Side-chain changes in a minibinder for a protein-tyrosine-phosphatase

The surface this binder covers consists largely of loops, rich in tyrosine and histidine, beside a mostly polar helical edge. It belongs to a protein-tyrosine-phosphatase from Gammaproteobacteria, and the 88-residue binder meets it mainly through its first helix. All structures and binding effects described here are computed predictions, not measurements.

Target sequence: MPSGRPSVLFVCLGNICRSPTAEAVFRQKAKDAGLSCKIDSAGTHGYHIGKAPDKRSQEVGKARGYNFKGIQCRRVAKEDFTTFDYILAMDASNLDNLKAKAEEKYPDKTFTNMHLFLDFAESETKEVPDPYYGGRKGFELVLDLIEQASDGLIAHIRQQAR

Starting binder: QKLTPEEKERIMYLLMRIGETVARQARKEGITDEDEILEVFRKEAVKQSPADTERERNALALVLNSGIKFKGDAEALWNKAIELILNL

Modelled complex:
Amino acid sequence: MPSGRPSVLFVCLGNICRSPTAEAVFRQKAKDAGLSCKIDSAGTHGYHIGKAPDKRSQEVGKARGYNFKGIQCRRVAKEDFTTFDYILAMDASNLDNLKAKAEEKYPDKTFTNMHLFLDFAESETKEVPDPYYGGRKGFELVLDLIEQASDGLIAHIRQQAR
Amino acid sequence: QKLTPEEKERIMYLLMRIGETVARQARKEGITDEDEILEVFRKEAVKQSPADTERERNALALVLNSGIKFKGDAEALWNKAIELILNL
């Protein structure tokens, strides 16, 4: 583990549904666990830069007590690859995009900090589905998966900090 | 008629999904020719069909078949398509 507090970046396509939810959920769970982390989220695409999380994501998250205040869409930046201990993709498409961007921006470096978020869950599902075109059940499923992976990530980080 | 702001937003999100898929395919297969990138994009736009997106897909298809001009990779193409959709 690097000195100082751990840092976690959650990444999806648009940074309006999945990754902002992961940021809100993980922030609350890390706080409840007494774990001090630098936490952020970003998108692989910049169309939604500056926008708040999707209202449907906020609705289901707030119903479970999660706080989305201050989260705004941003695009993954070159500095993210060297800043964050954990860069966590929601699905394989996000992960491949991140790896391609890392190779483009740092052709002479190898990064080992990029993973699928659900690698930290005991779920049979390894990707957080994109709920954008679906209904409430899709947004609830995303929350369920994110909560599970967040618990696993916290356990992992604590184990590494010993 | 005219696309509503909501319809435009749904098209932009669909375009982002298509663009990410096309960029991955182009990288994997070494596709760098603009005409080939556009054709992959057109094919992918037909394939991606979330329920109730028919109007949005049709608008995107019109833009992609309009003689769209761009220089560069798949991201350059979808940025040009975004510009055209916003002006519909």

1. What follows from changing E to H at binder position 9, in helix 1? Predicted affinity stays about level with the start. Glutamate hydrogen-bonds to target Y47 and H48 and forms a salt bridge with K51, while histidine keeps only the bond to Y47. The other links appear dispensable, and the start remains the best design so far.

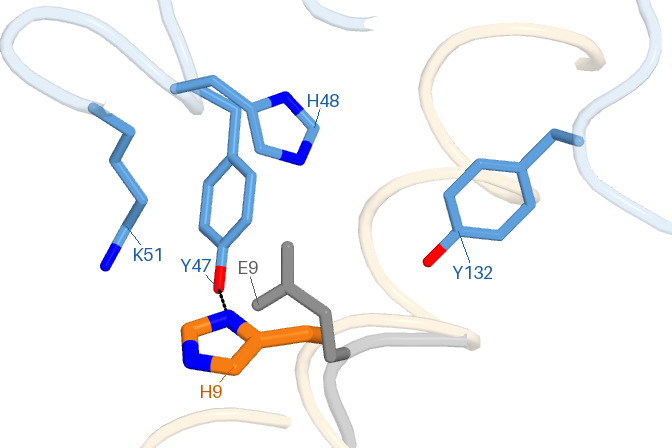
E to H at position 9, with the old side chain gray, the new one orange, and target Y47, H48, K51 and Y132 blue. The close-ups each come from a single predicted structure, whose polar contacts are dashed; the text counts only contacts that most of the models share.

2. How does L to P at position 14, in helix 1, fare? It brings a large predicted loss and is dropped. Leucine has a backbone hydrogen bond with target Y133, but the proline variant cannot be placed reliably on the target. Proline lacks an amide hydrogen and probably distorts the helix.

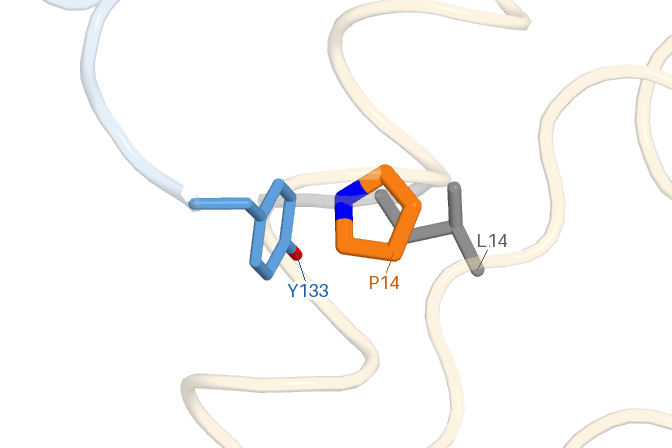
L to P at position 14, with target Y133.

3. What does R to I at position 17, also in helix 1, do? The modelled interaction is about as strong as before, so arginine stays. Arginine lies against target L13 and Y133, whereas isoleucine reaches only Y133. Binder E20 and R27 gain contacts with target N97, which may compensate.

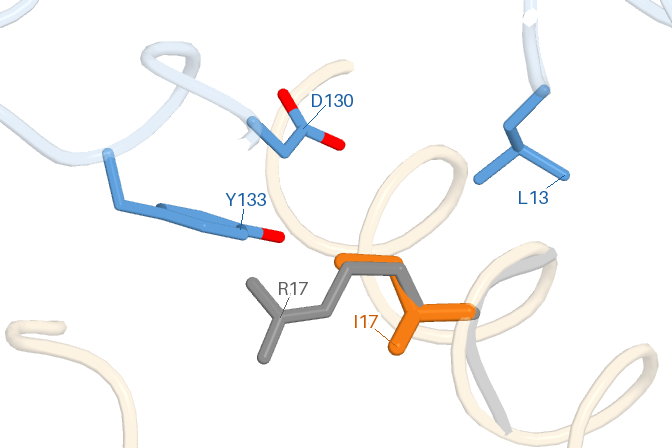
R to I at position 17, with target L13, D130 and Y133.

4. What happens with Y to H at position 13, in helix 1? Predicted affinity hardly moves, and tyrosine is retained. It nestles among target L13, I16, H48, D130, Y132 and Y133, hydrogen-bonding to D130. The smaller histidine keeps that bond and the packing with Y132 and Y133, which seems to suffice.

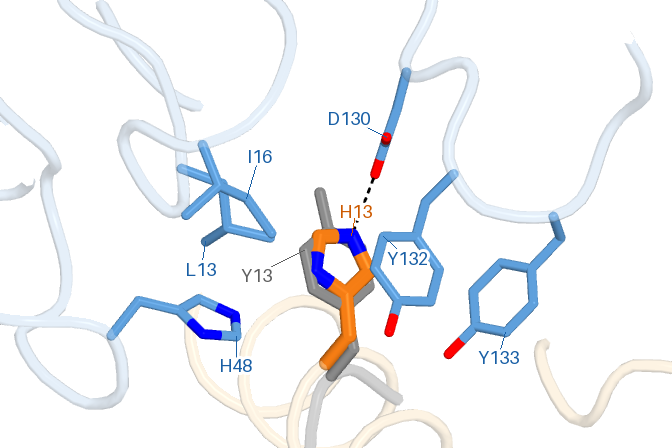
Y to H at position 13, with target L13, I16, H48, D130, Y132 and Y133.

5. What comes of L to F at position 14? There is no clear predicted gain or loss, so leucine stays. The backbone hydrogen bond with target Y133 persists, and binder R27 adds a bond to target N97. Unlike proline, phenylalanine presumably leaves the helix intact.

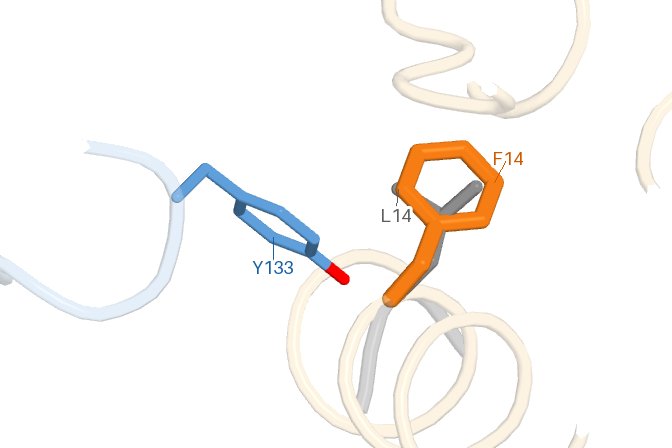
L to F at position 14, with target Y133.

6. How do R to A at position 10, Y to H at position 13 and M to I at position 16 act together? Predicted affinity falls sharply, and none is kept. Binder R10 had contacted target Y133, Y13 had bonded to target D130, and M16 had rested among target L13, H45, Y47 and H48. No dependable bound arrangement remains for comparison. Histidine alone is tolerated in design 4, so suspicion falls on the other changes or the combination.

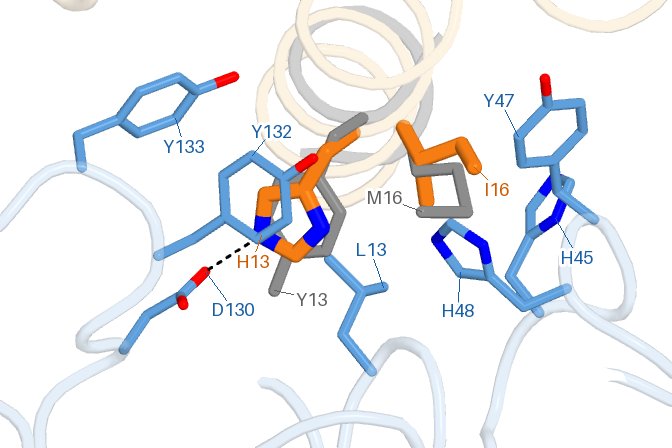
Y to H at position 13 and M to I at position 16, with target L13, H45, Y47, H48, D130, Y132 and Y133.

7. What is the effect of M to V at position 12, in helix 1? The modelled interaction gets much stronger, making this the best design so far. Both side chains touch target Y47, while binder E9 trades its bond to target H48 for packing against Y47. A compact nonpolar group may fit beside the ring more easily, but the contacts do not explain the size of the gain.

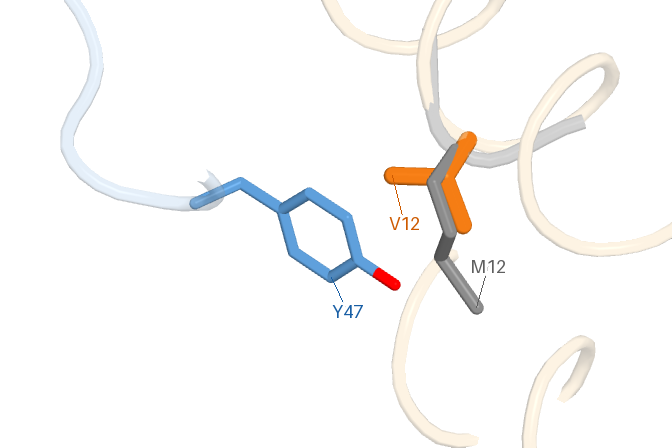
M to V at position 12, with target Y47.

8. With V12 in place, what does M to R at position 16 do? The binder is far less likely to bind, by the model, so methionine stays. Arginine hydrogen-bonds to target H48 and the backbone of L13 and H45, but gives up methionine's packing with L13 and H48. Binder E9 also loses target Y47. The new bonds probably cannot repay the cost of burying a charge here.

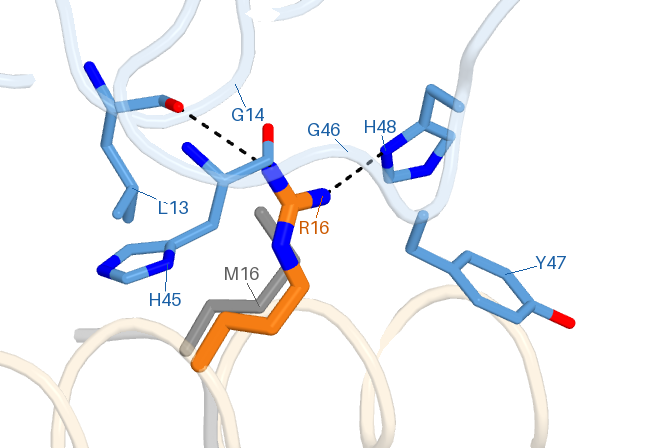
M to R at position 16, with target L13, H45, Y47 and H48.

9. What results from V to E at position 12, L to F at position 14 and L to R at position 86? The predicted loss is large, and the set is discarded. Glutamate adds a hydrogen bond to target Y47, and R86 in helix 4 leans on that ring, which leucine only grazed. Meanwhile, binder E9 and M16 lose their hold on it. F14 keeps the backbone bond and is tolerated in design 5, so charged groups crowding Y47 are a plausible cause, though neither is tested alone.

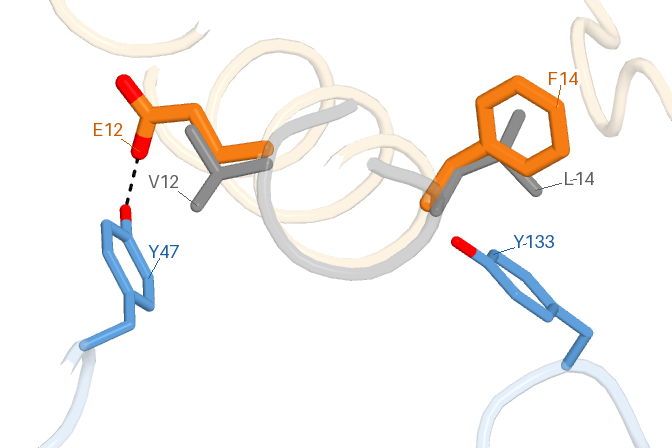
V to E at position 12 and L to F at position 14, with target Y47 and Y133.

10. How does D to L at position 52, in a binder loop, turn out? Predicted affinity rises, and this becomes the best design so far. Aspartate has no lasting contact with the target, whereas leucine settles against Y133. Binder A51 also replaces P50 against that ring. A nonpolar side chain likely covers the aromatic surface better than a carboxylate can.

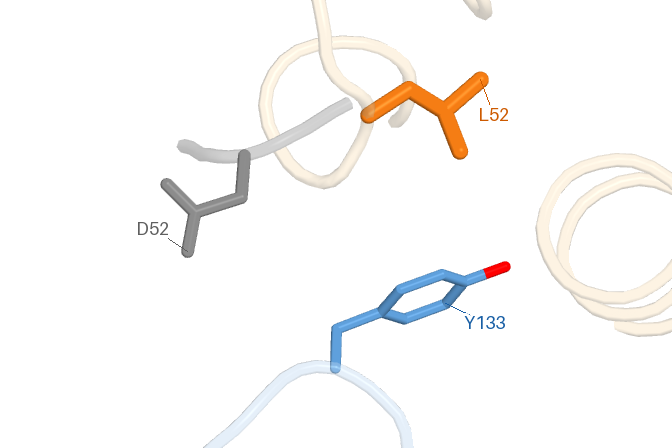
D to L at position 52, with target Y133 and the old binder laid onto the new pose.

11. What about R to K at position 42, in helix 2? The modelled interaction is essentially unchanged, and arginine remains. Neither residue consistently reaches the target, and both are positively charged, so the interface probably feels little difference.

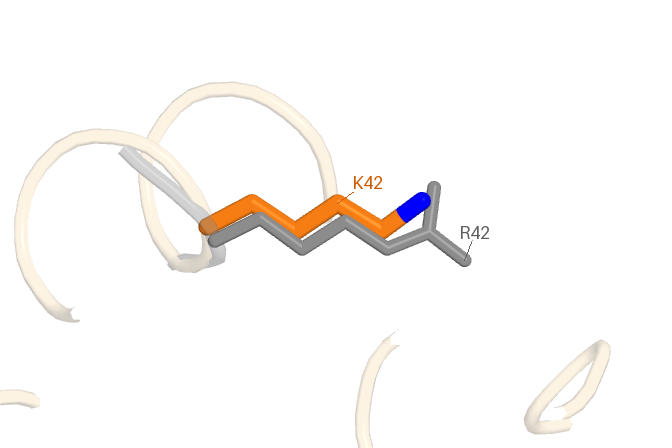
R to K at position 42, with no target residue near enough to draw.

12. What does A to L at position 51, in helix 2, bring? Predicted affinity holds steady, and the change is not adopted. Either residue touches target Y133. Binder R17 loses its contact there while E20 gains one with target N97, so the extra bulk seems only to redistribute packing.

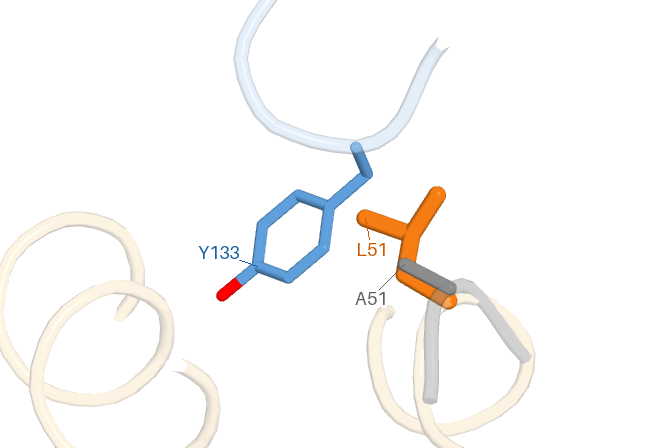
A to L at position 51, with target Y133.

13. How do R to Y at position 24, R to M at position 27 and I to F at position 82 fare? The modelled interaction gets weaker, and all are set aside. In helix 1, Y24 still touches target D96 but lacks arginine's salt bridge, and M27 only brushes target A100, where arginine had rested. Binder E20 loses a bond to target N94, while F82 preserves helix 4's contact with target Y47. Removing both positive charges near D96 may matter, but no change is isolated.

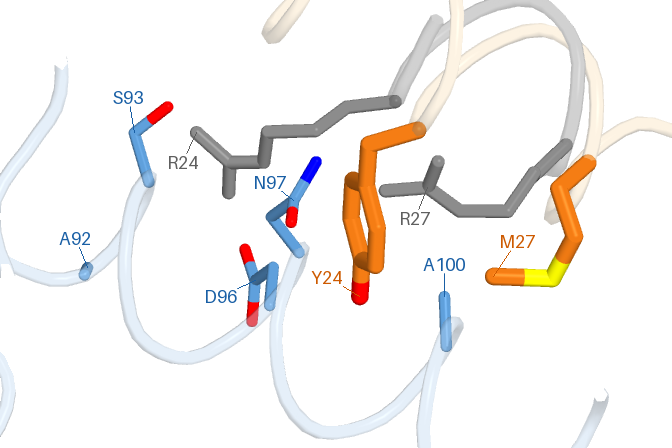
R to Y at position 24 and R to M at position 27, with target A92, S93, D96, N97 and A100.

14. What follows from L to M at position 14, A to L at position 51 and W to T at position 78? Together they give a predicted gain and form the best design so far. M14 and L51 maintain contact with target Y133. In helix 4, threonine largely gives up tryptophan's packing with target H45, and neighboring binder N79 hydrogen-bonds to that histidine. The salt bridge to target D96 passes from binder R24 to R27. Removing the bulky ring may let N79 approach, but credit belongs to the set, since only L51 is tested alone, with little effect.

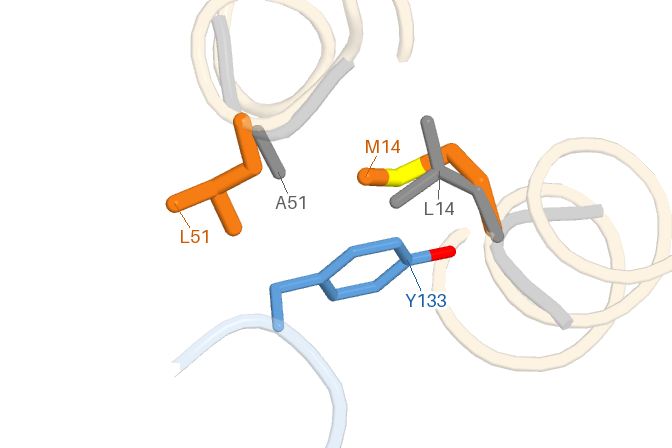
L to M at position 14 and A to L at position 51, with target Y133.

15. What happens with V to A at position 12? The binder is about as likely to bind, by the model, and valine stays. Alanine still reaches target Y47, consistent with a preference for small nonpolar side chains here.

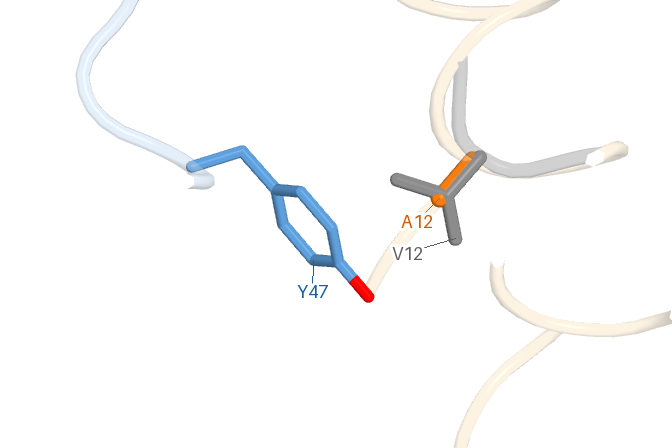
V to A at position 12, with target Y47.

16. What is the effect of Y to F at position 13? Predicted affinity is much the same, so tyrosine remains. Phenylalanine loses the hydrogen bond to target D130 but preserves packing with L13, H48, D130, Y132 and Y133. Taken with design 4, this suggests that several kinds of ring can serve and the hydroxyl is optional.

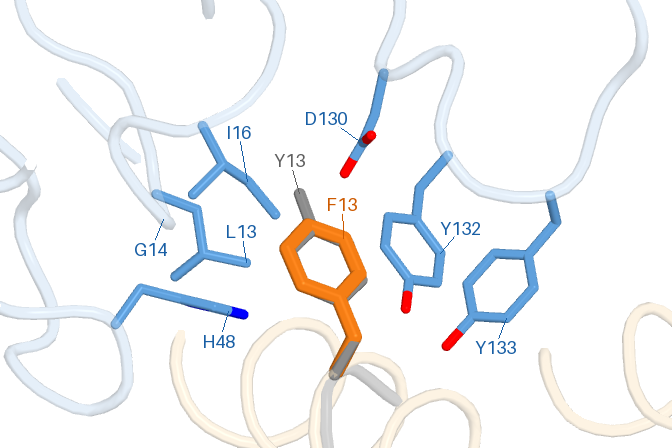
Y to F at position 13, with target L13, H48, D130, Y132 and Y133.

17. What comes of M to L at position 14, T to H at position 21 and R to Y at position 24? The modelled interaction shifts little, and these helix 1 changes are not kept. L14 retains the contacts with target Y133, though binder L52 loses its own. H21 gives up threonine's faint touch on target S93, while Y24 adds S93 to arginine's contacts with A92 and D96. Tyrosine may be tolerated because binder R27 now supplies the salt bridge, or the effects may cancel.

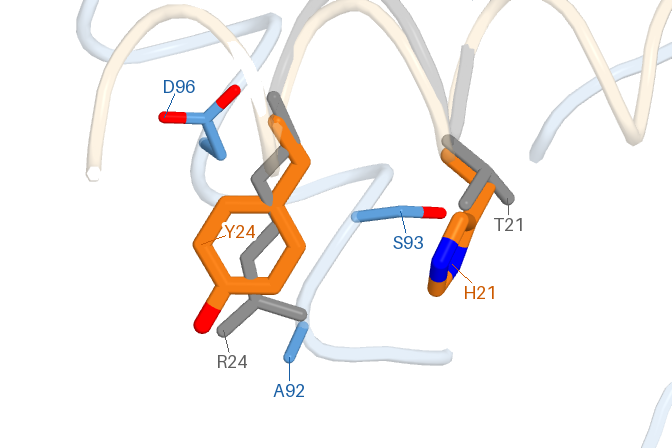
R to Y at position 24 and T to H at position 21, with target A92, S93 and D96.

The best overall is design 14, a large predicted gain over the start. It carries M to V at position 12, L to M at position 14, A to L at position 51, D to L at position 52 and W to T at position 78.

Final binder: QKLTPEEKERIVYMLMRIGETVARQARKEGITDEDEILEVFRKEAVKQSPLLTERERNALALVLNSGIKFKGDAEALTNKAIELILNL

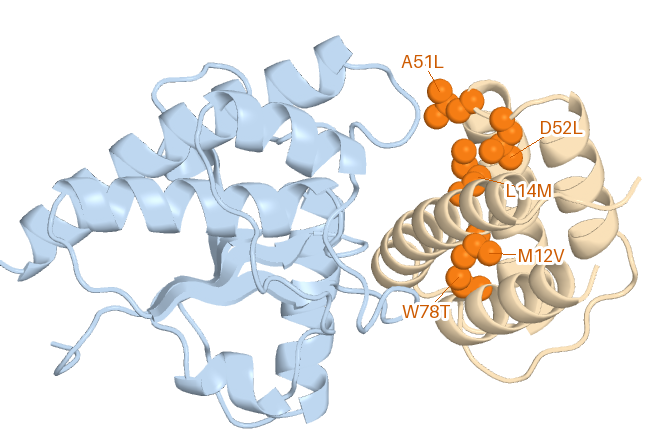
The final complex, with the target pale blue, the binder pale orange and side chains that differ from the start as orange spheres.

The predictions favor an intact helix 1 carrying the interface, with a small nonpolar residue at position 12 against target Y47, a ring at 13 near target Y132 and Y133, and methionine at 16 among target L13, H45, Y47 and H48. Around target Y133, they favor leucine at binder position 52 and accept alanine or leucine at 51 and a helix-compatible hydrophobic residue at 14. More tentatively, they favor E20 bonding to target T44 and N94, an arginine at 24 or 27 near target D96, and a small residue at 78 with N79 reaching target H45. They argue against proline at 14 and arginine at 16 and, from combined changes only, against crowding target Y47 with added charges or removing both arginines near target D96.